# Substitution notes for a designed minibinder against a YcgN family cysteine cluster protein

## The target surface and the starting design

The binder covers a mostly greasy face of the target, a YcgN family cysteine cluster protein from Pseudomonadota. Its core is a strand, R27 to D30, flanked by L36, M37, T39 and I41. Target helix residues I131 and E132 and the tail to W137 form one side, and a loop patch around N65 and W79 forms the other. Acidic D30, E32 and E123 dot the edges.

Target sequence: MDKSLAELSDDEWESLCDGCGRCCQIRLEDSETGQLMETAITCRLFDNDSCRCTQYSRRHVEVKNCVSINADNVSDLYWLPKTCAYKLVDEGQDLHPWHPLVAGNHQAIKEAGISVYGKTISEEHVHQEDIESYIKWV

The 64-residue binder lays its second helix (R22 to L36) across the greasy core. Its last strand (V58 to I61) pairs with the target strand through backbone hydrogen bonds, and the loop before it (D52 to N57) reaches N65 and W79.

Starting binder, the first running best: EDEEEDLDLTEEELLERRRRMRERFREMFRAFREYLRRGGRGVSDGFRIEPDPNNPNVYRIEIL

The predicted pose of the binder on its target:
Amino acid sequence: MDKSLAELSDDEWESLCDGCGRCCQIRLEDSETGQLMETAITCRLFDNDSCRCTQYSRRHVEVKNCVSINADNVSDLYWLPKTCAYKLVDEGQDLHPWHPLVAGNHQAIKEAGISVYGKTISEEHVHQEDIESYIKWV
Amino acid sequence: EDEEEDLDLTEEELLERRRRMRERFREMFRAFREYLRRGGRGVSDGFRIEPDPNNPNVYRIEIL
């Protein structure tokens, strides 16, 4: 499997995504301090149970900043986690053992603690009383 | 308690910095929720939000 990202078929491209969901997490930058906050909130089009976008064809109309990762832009998406399969392939690195293509299942990525599964909430379901629980500090 | 005044002052300053930082994050998060409720309009009374053109899931927030 030594193909570059540009050589992948649509099916191969879709299979390469590990389903971690971290690219769909919202990040807030304080323009006054430059501090970047990662939140436990995902885009409203992201299904936190399936870890997939629910309105793929309309995502750019519904969410202005919805990213479409492609072979031409992946190197510029520096905020993607280092474990992202598209990043790894772009950099010529091997997939992690927990990747679904390596492990043969989607449970290994959850057990490795990489997936947002069970750790995030859609922005549609955020309630005011629970604001602090949605802010990630590091 | 036989206190070291410098330590007490420093400790209190650290706690206040954490309180201010938490309050600032609450303001930013509230502004972001309002921005989403309004369908992604980035200018409103009390805040300004600009999506980063090069970082699709990053929002820059200015509390006015």

All structures, and all judgements of binding drawn from them, were computed; nothing was measured.

## R24H, M28L and L36Y

These helix 2 substitutions likely made the binder looser than the running best. R24 had paired its charge with target D30 and E32, M28 had covered L28, E29, D30 and M37, and L36 had only grazed E123. The mutant's predicted pose was too uncertain to read new contacts. Histidine's weaker positive charge may have suited the acidic pair less well, but the three changes were not separated. The running best stayed.

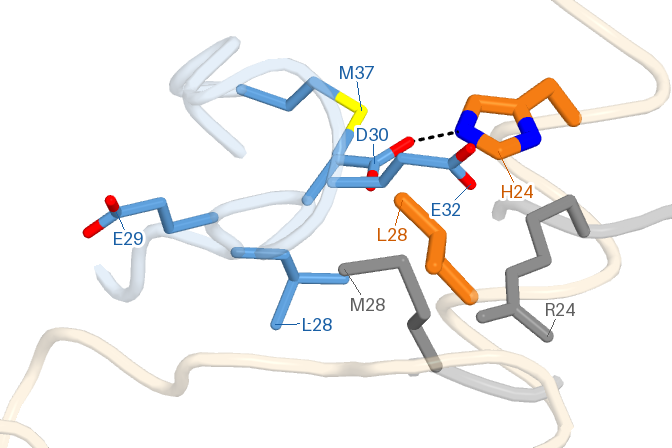
Close-up of R24H and M28L near target D30, E32 and M37 (old side chains gray, new orange, target blue). Only one of the repeated predictions is pictured each time, with dashes for its possible hydrogen bonds; the description keeps to bonds found in a majority of the models.

## E1S and R33V

Together, E1S and R33V were expected to strengthen the complex with the target. Residue 1 touched nothing before or after. On helix 2, R33 had packed on target V126; V33 covered V126 and I131. Nearby, F25 and R22 gave up W137, while R26 gained I135 and F32 gained I41. An uncharged, greasy valine plausibly suited this patch better than arginine, though R33V was not tested alone. Both substitutions were carried forward.

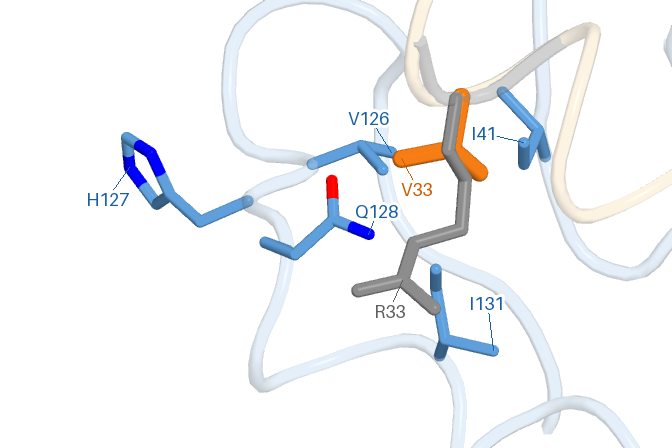
Close-up of R33V beside target V126 and I131, with the old binder laid onto the new pose.

## L36Q, R37L and E62K

With L36Q, R37L and E62K, the binder may well have bound the target just as before. Q36 replaced light touches on target I41 and E123 with a hydrogen bond to E123. L37 lost a faint contact with Q128, and K62, on the last strand, lightly met S31 and E32. At this rim, a polar contact probably made up for the lost greasy one. The mutant was set aside.

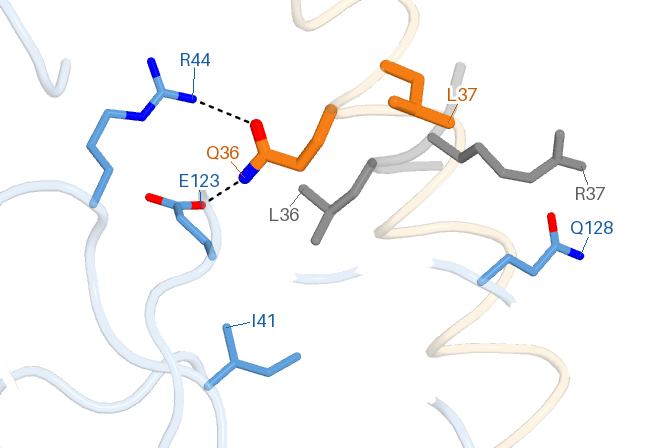
Close-up of L36Q and R37L near target I41, E123 and Q128.

## M28I, R37Y and Y59V

This trio, within the binding region, was predicted to have a neutral influence on binding. I28 kept M28's packing on target L28 and D30, and Y37 still only brushed Q128. On the last strand, V59 lost Y59's packing on I26 but kept the backbone hydrogen bonds with R27 and E29. That backbone pairing, which does not depend on the side chain, may explain the tolerance. The running best was retained.

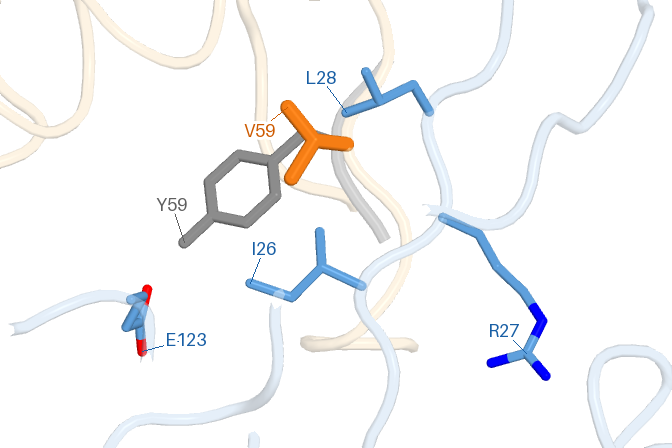
Close-up of Y59V near target I26 and R27.

## E34P and Y59H

The mutant carrying E34P and Y59H was predicted to match the running best in binding the target. P34, on helix 2, kept a faint touch on target Q128. H59 lost the packing on I26 but again kept both backbone hydrogen bonds. F25 and F32 let go of V138 and I41, while L36 gained E123 and R37's side chain gained a hydrogen bond to the backbone of E124. These small exchanges probably balanced out. Neither substitution was kept.

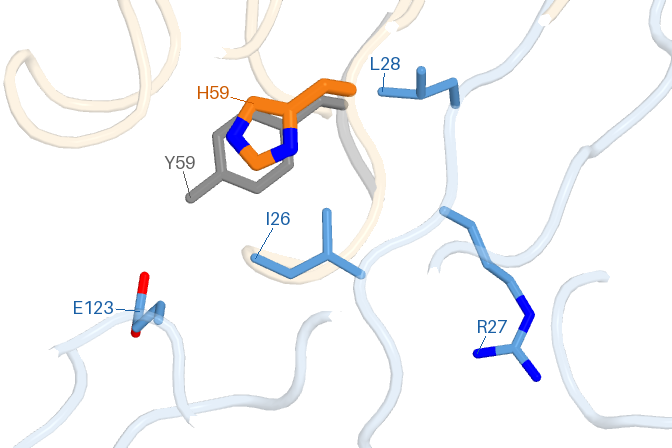
Close-up of Y59H near target I26 and R27.

## R24N and N55M

R24N and N55M, modeled together, appeared to leave binding to the target unaffected. N24 lost the salt bridges to target D30 and E32 and made no steady contact. In the loop, N55 had packed on W79 and hydrogen-bonded to it; M55 packed on Y78 and W79 instead. The broader greasy contact may have offset the lost charge pairing, but the pair cannot be untangled. The running best stood.

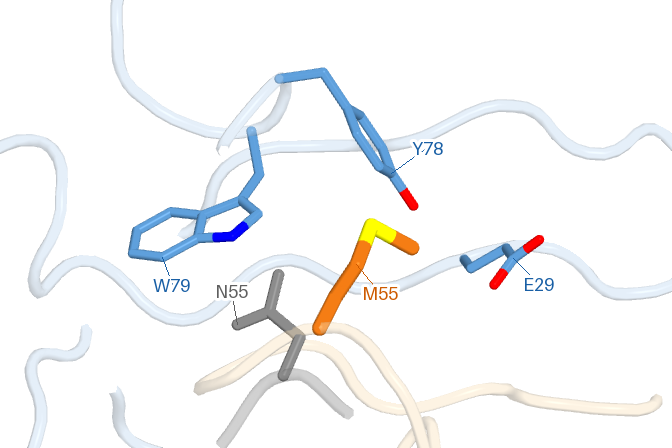
Close-up of N55M against target Y78 and W79.

## E3L, N55Y and P56G

E3L, N55Y and P56G likely made the binder tighter than the running best. L3, on helix 1, touched nothing, as E3 had. Y55 spread over target V67, L77, Y78 and W79, where N55 had met W79 alone. G56 gave up P56's packing on N65, C66 and V67 for a backbone-to-backbone hydrogen bond with N65, and N57 gained W79. A large aromatic ring plausibly suited this greasy, aromatic patch, though N55Y and P56G were not separated. All three were carried forward.

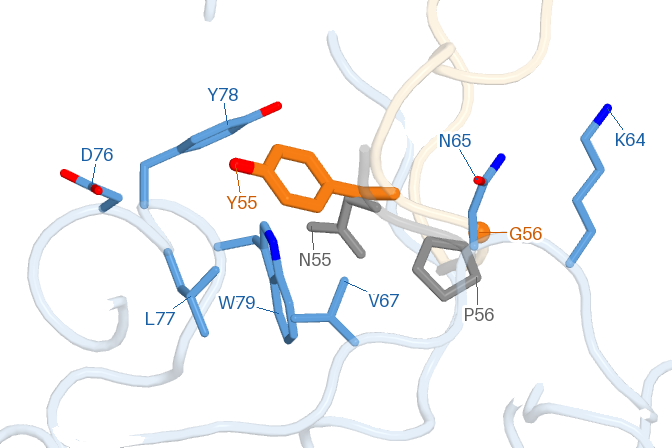
Close-up of N55Y and P56G over target N65, L77, Y78 and W79.

## D6E and R37Q

D6E and R37Q were expected to leave the complex with the target unchanged. Residue 6, on helix 1, made no steady contact either way. At the end of helix 2, R37 had packed on target H127; Q37 only skimmed V126, H127 and Q128. V33 now packed on H127 and Q128, and R30 gained a backbone hydrogen bond to Q128, which may have covered the small loss. The mutant was not adopted.

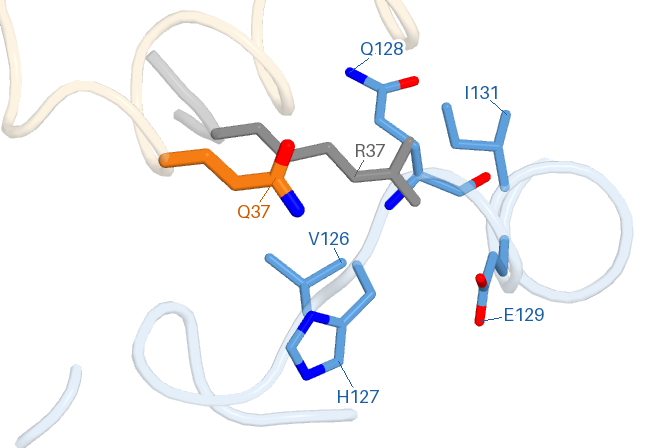
Close-up of R37Q near target V126, H127 and Q128.

## F29Y, F32V and I61Y

With F29Y, F32V and I61Y, the binder may well have bound the target far less avidly. Y29 kept target I41 and I131 but lost T39 and I135. V32 kept only L28, where F32 had also covered I26 and I41. Y61 held its strand hydrogen bonds and added E29 and D30. R24 lost its salt bridge with E32. Valine is much smaller than phenylalanine and probably left part of the greasy core uncovered, though the blame is shared. The running best remained.

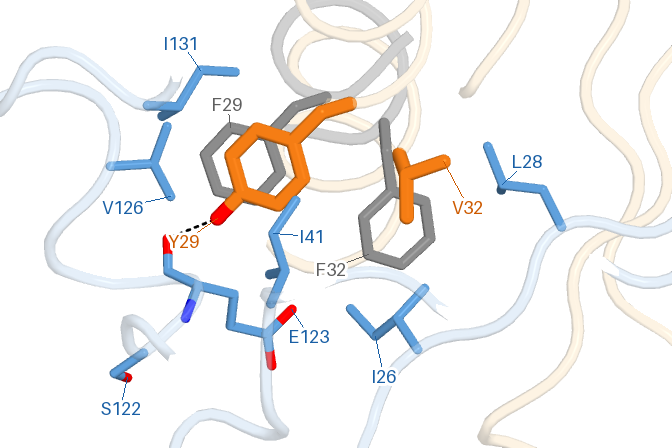
Close-up of F29Y and F32V near target I26, I41 and I131, with the old binder laid onto the new pose.

## F25L, F32L and L36I

This set, all on helix 2, was predicted to disfavor binding to the target. L32 kept target L28 but lost I26 and I41, and F29 also lost I41. L25 exchanged Q35 for I135, while I36 packed on I41 and E123. Leucine, though greasy, is smaller than phenylalanine and may have filled the site beside I26 poorly; the other two changes could also have contributed. The running best was unchanged.

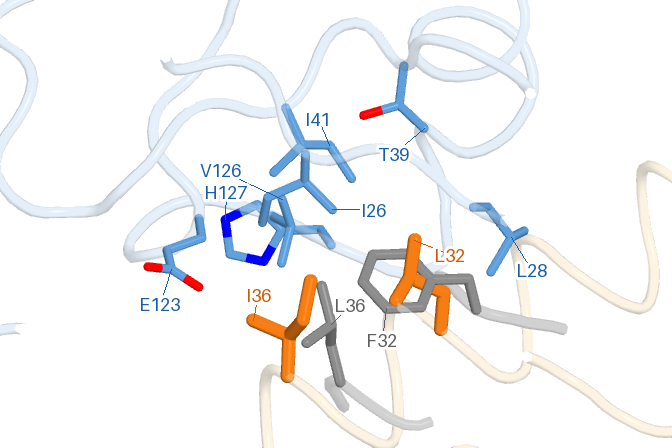
Close-up of F32L and L36I near target I26, L28 and I41.

## F32Y, L36Y and E62K

The mutant with F32Y, L36Y and E62K was predicted to equal the running best in binding the target. Y32 still packed on target I26 and L28, lost I41 and gained a hydrogen bond to E123. Y36 packed on E123 and E124, and K62 lightly touched S31 and E32. Tyrosine keeps an aromatic ring of phenylalanine's size, which may be why position 32 accepted it. The mutant was set aside.

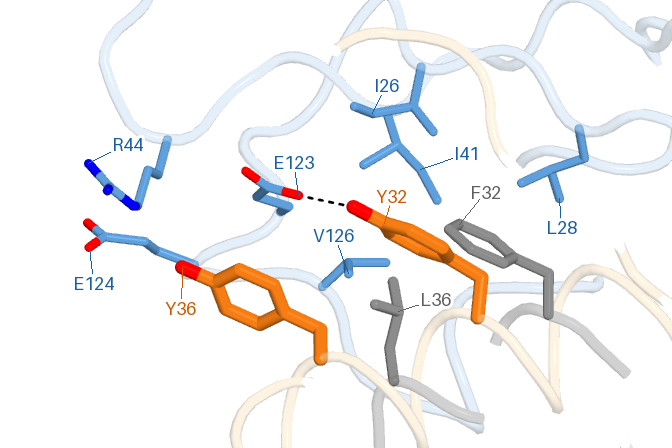
Close-up of F32Y and L36Y near target I26, L28 and E123.

## F29Q and I61V

F29Q and I61V appeared to leave binding to the target unaffected. Q29 packed on target M37, T39 and I135 but lost F29's contacts with I41 and I131. V61 kept I61's packing on L28 and its backbone hydrogen bonds with E29 and S31. The contacts do not clearly explain why swapping a greasy ring for a polar side chain cost nothing. Neither substitution was adopted.

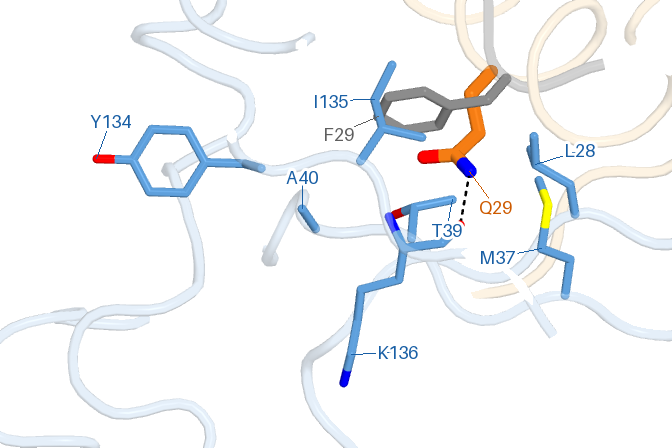
Close-up of F29Q near target M37, T39 and I135.

## F29Y and F32P

F29Y and F32P likely made the binder much looser than the running best. Y29 packed on target M37 and hydrogen-bonded to D30, losing T39, I41, I131 and I135. P32 made no steady contact, so I26, L28 and I41 lost their partner there. R24 also lost both salt bridges. Proline's small side chain probably could not fill the space of phenylalanine, but the two changes came together. The running best held.

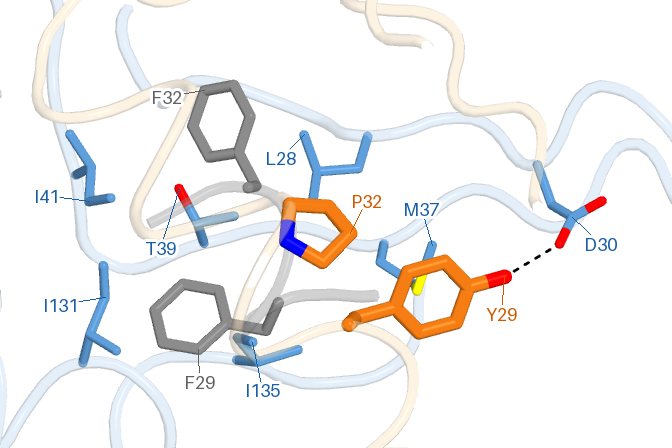
Close-up of F29Y and F32P near target D30, M37 and I41.

## D8L and F29M

D8L and F29M were expected to strengthen the complex with the target. Residue 8, in a loop, touched nothing before or after. M29 kept all of F29's partners, target T39, I41, I131 and I135, and added Y134. R26 gained W137, V33 gained H127, and R30 gained a backbone hydrogen bond to Q128. Methionine's greasy, flexible side chain plausibly suited this pocket, though D8L was not tested apart from it. Both were carried forward.

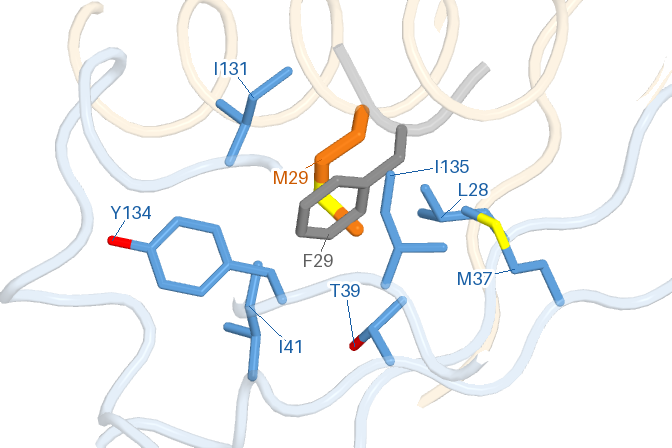
Close-up of F29M among target T39, I41, I131 and Y134.

## F25M, P51Q and I61V

With F25M, P51Q and I61V, the binder may well have bound the target more avidly. M25 kept target M37 and W137 and added I135. Q51, on the first strand, lightly touched K64 and N65, where P51 had made no steady contact. V61 again kept L28 and the strand hydrogen bonds, and R26 gained I131. Flexible methionine may have fitted the greasy tail well, but no single change can be credited. All three were carried forward.

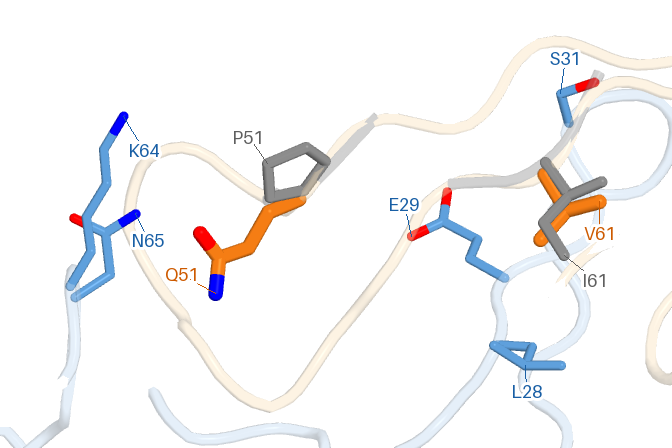
Close-up of P51Q and I61V near target L28, S31, K64 and N65.

## P53Y and R60N

This pair was predicted to have a neutral influence on binding to the target. Y53, in the loop, kept the hydrogen bond from its backbone to target N65. On the last strand, N60 gave up R60's packing on S31 and formed a hydrogen bond to E29. One modest polar contact probably replaced another. The running best stayed in place.

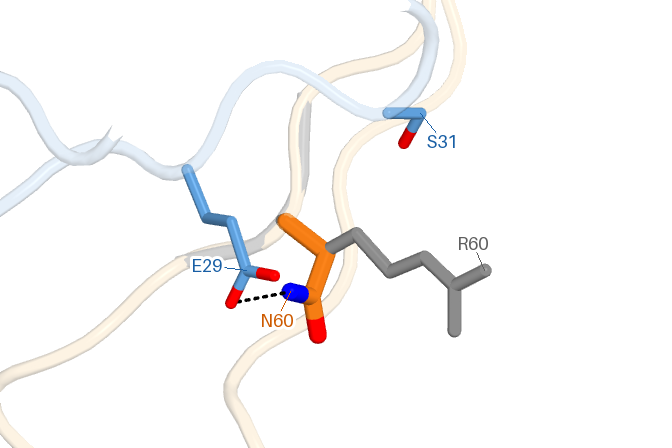
Close-up of R60N near target E29 and S31.

## R26P, V33G and L36Q

The mutant carrying R26P, V33G and L36Q was predicted to match the running best in binding the target. P26 lost the salt bridge to target E132 but packed on I135 and W137. G33 barely met Q128 and I131, and Q36 traded packing on E123 and V126 for a hydrogen bond to E123. New contacts from R18 and R22 to V138 and from M21 to Q35 may have compensated, though the contacts do not fully account for the result. The mutant was not adopted.

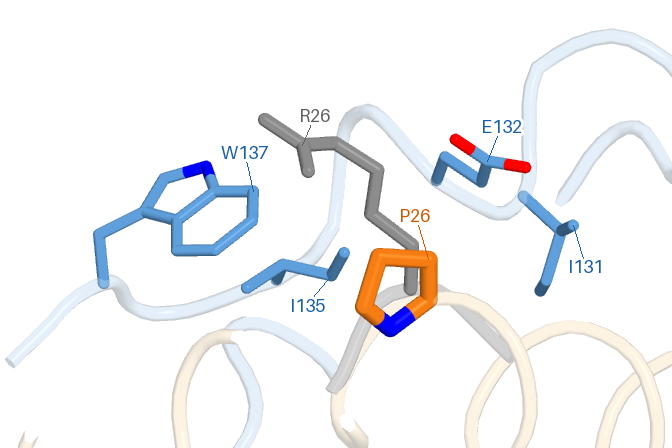
Close-up of R26P near target I131, E132 and W137.

## The overall best

The mutant that added F25M, P51Q and I61V remained the overall best, and was predicted to bind far better than the starting design. It also carried E1S, E3L, D8L, F29M, R33V, N55Y and P56G.

Final binder: SDLEEDLLLTEEELLERRRRMRERMREMMRAFVEYLRRGGRGVSDGFRIEQDPNYGNVYRVEIL

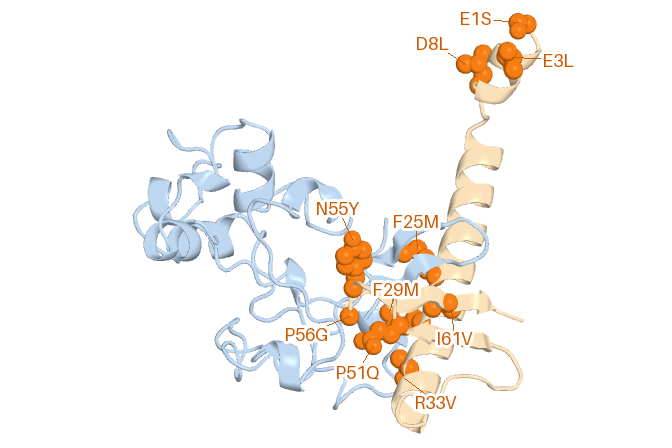
The whole final complex, target pale blue and binder pale orange, with side chains that differ from the start as orange spheres.

## What this target wants from a binder

The predictions favored a greasy helix over the target's core. Position 32 wanted a large aromatic side chain over I26 and L28: tyrosine was tolerated, while sets containing valine, leucine or proline fared worse. Positions 25 and 29 did well with methionine, near M37, I135 and their neighbors. Position 29 also accepted glutamine, and tyrosine there failed only alongside changes at 32. Valine suited position 33, by V126 and I131, although glycine was tolerated in one combination.

In the loop, tyrosine at 55 was favored over the patch from V67 to W79, with glycine at 56 pairing with N65. The last strand needed its backbone hydrogen bonds more than particular side chains: position 59 accepted valine or histidine, and 61 accepted valine.

Arginine at 24 matched acidic D30 and E32, but asparagine was tolerated in combination, so that charge looked helpful rather than essential. Rim positions 36 and 37 were mostly forgiving. The clearest thing to avoid was shrinking the side chain at 32. Because most substitutions were tested in groups, the other preferences remain tentative.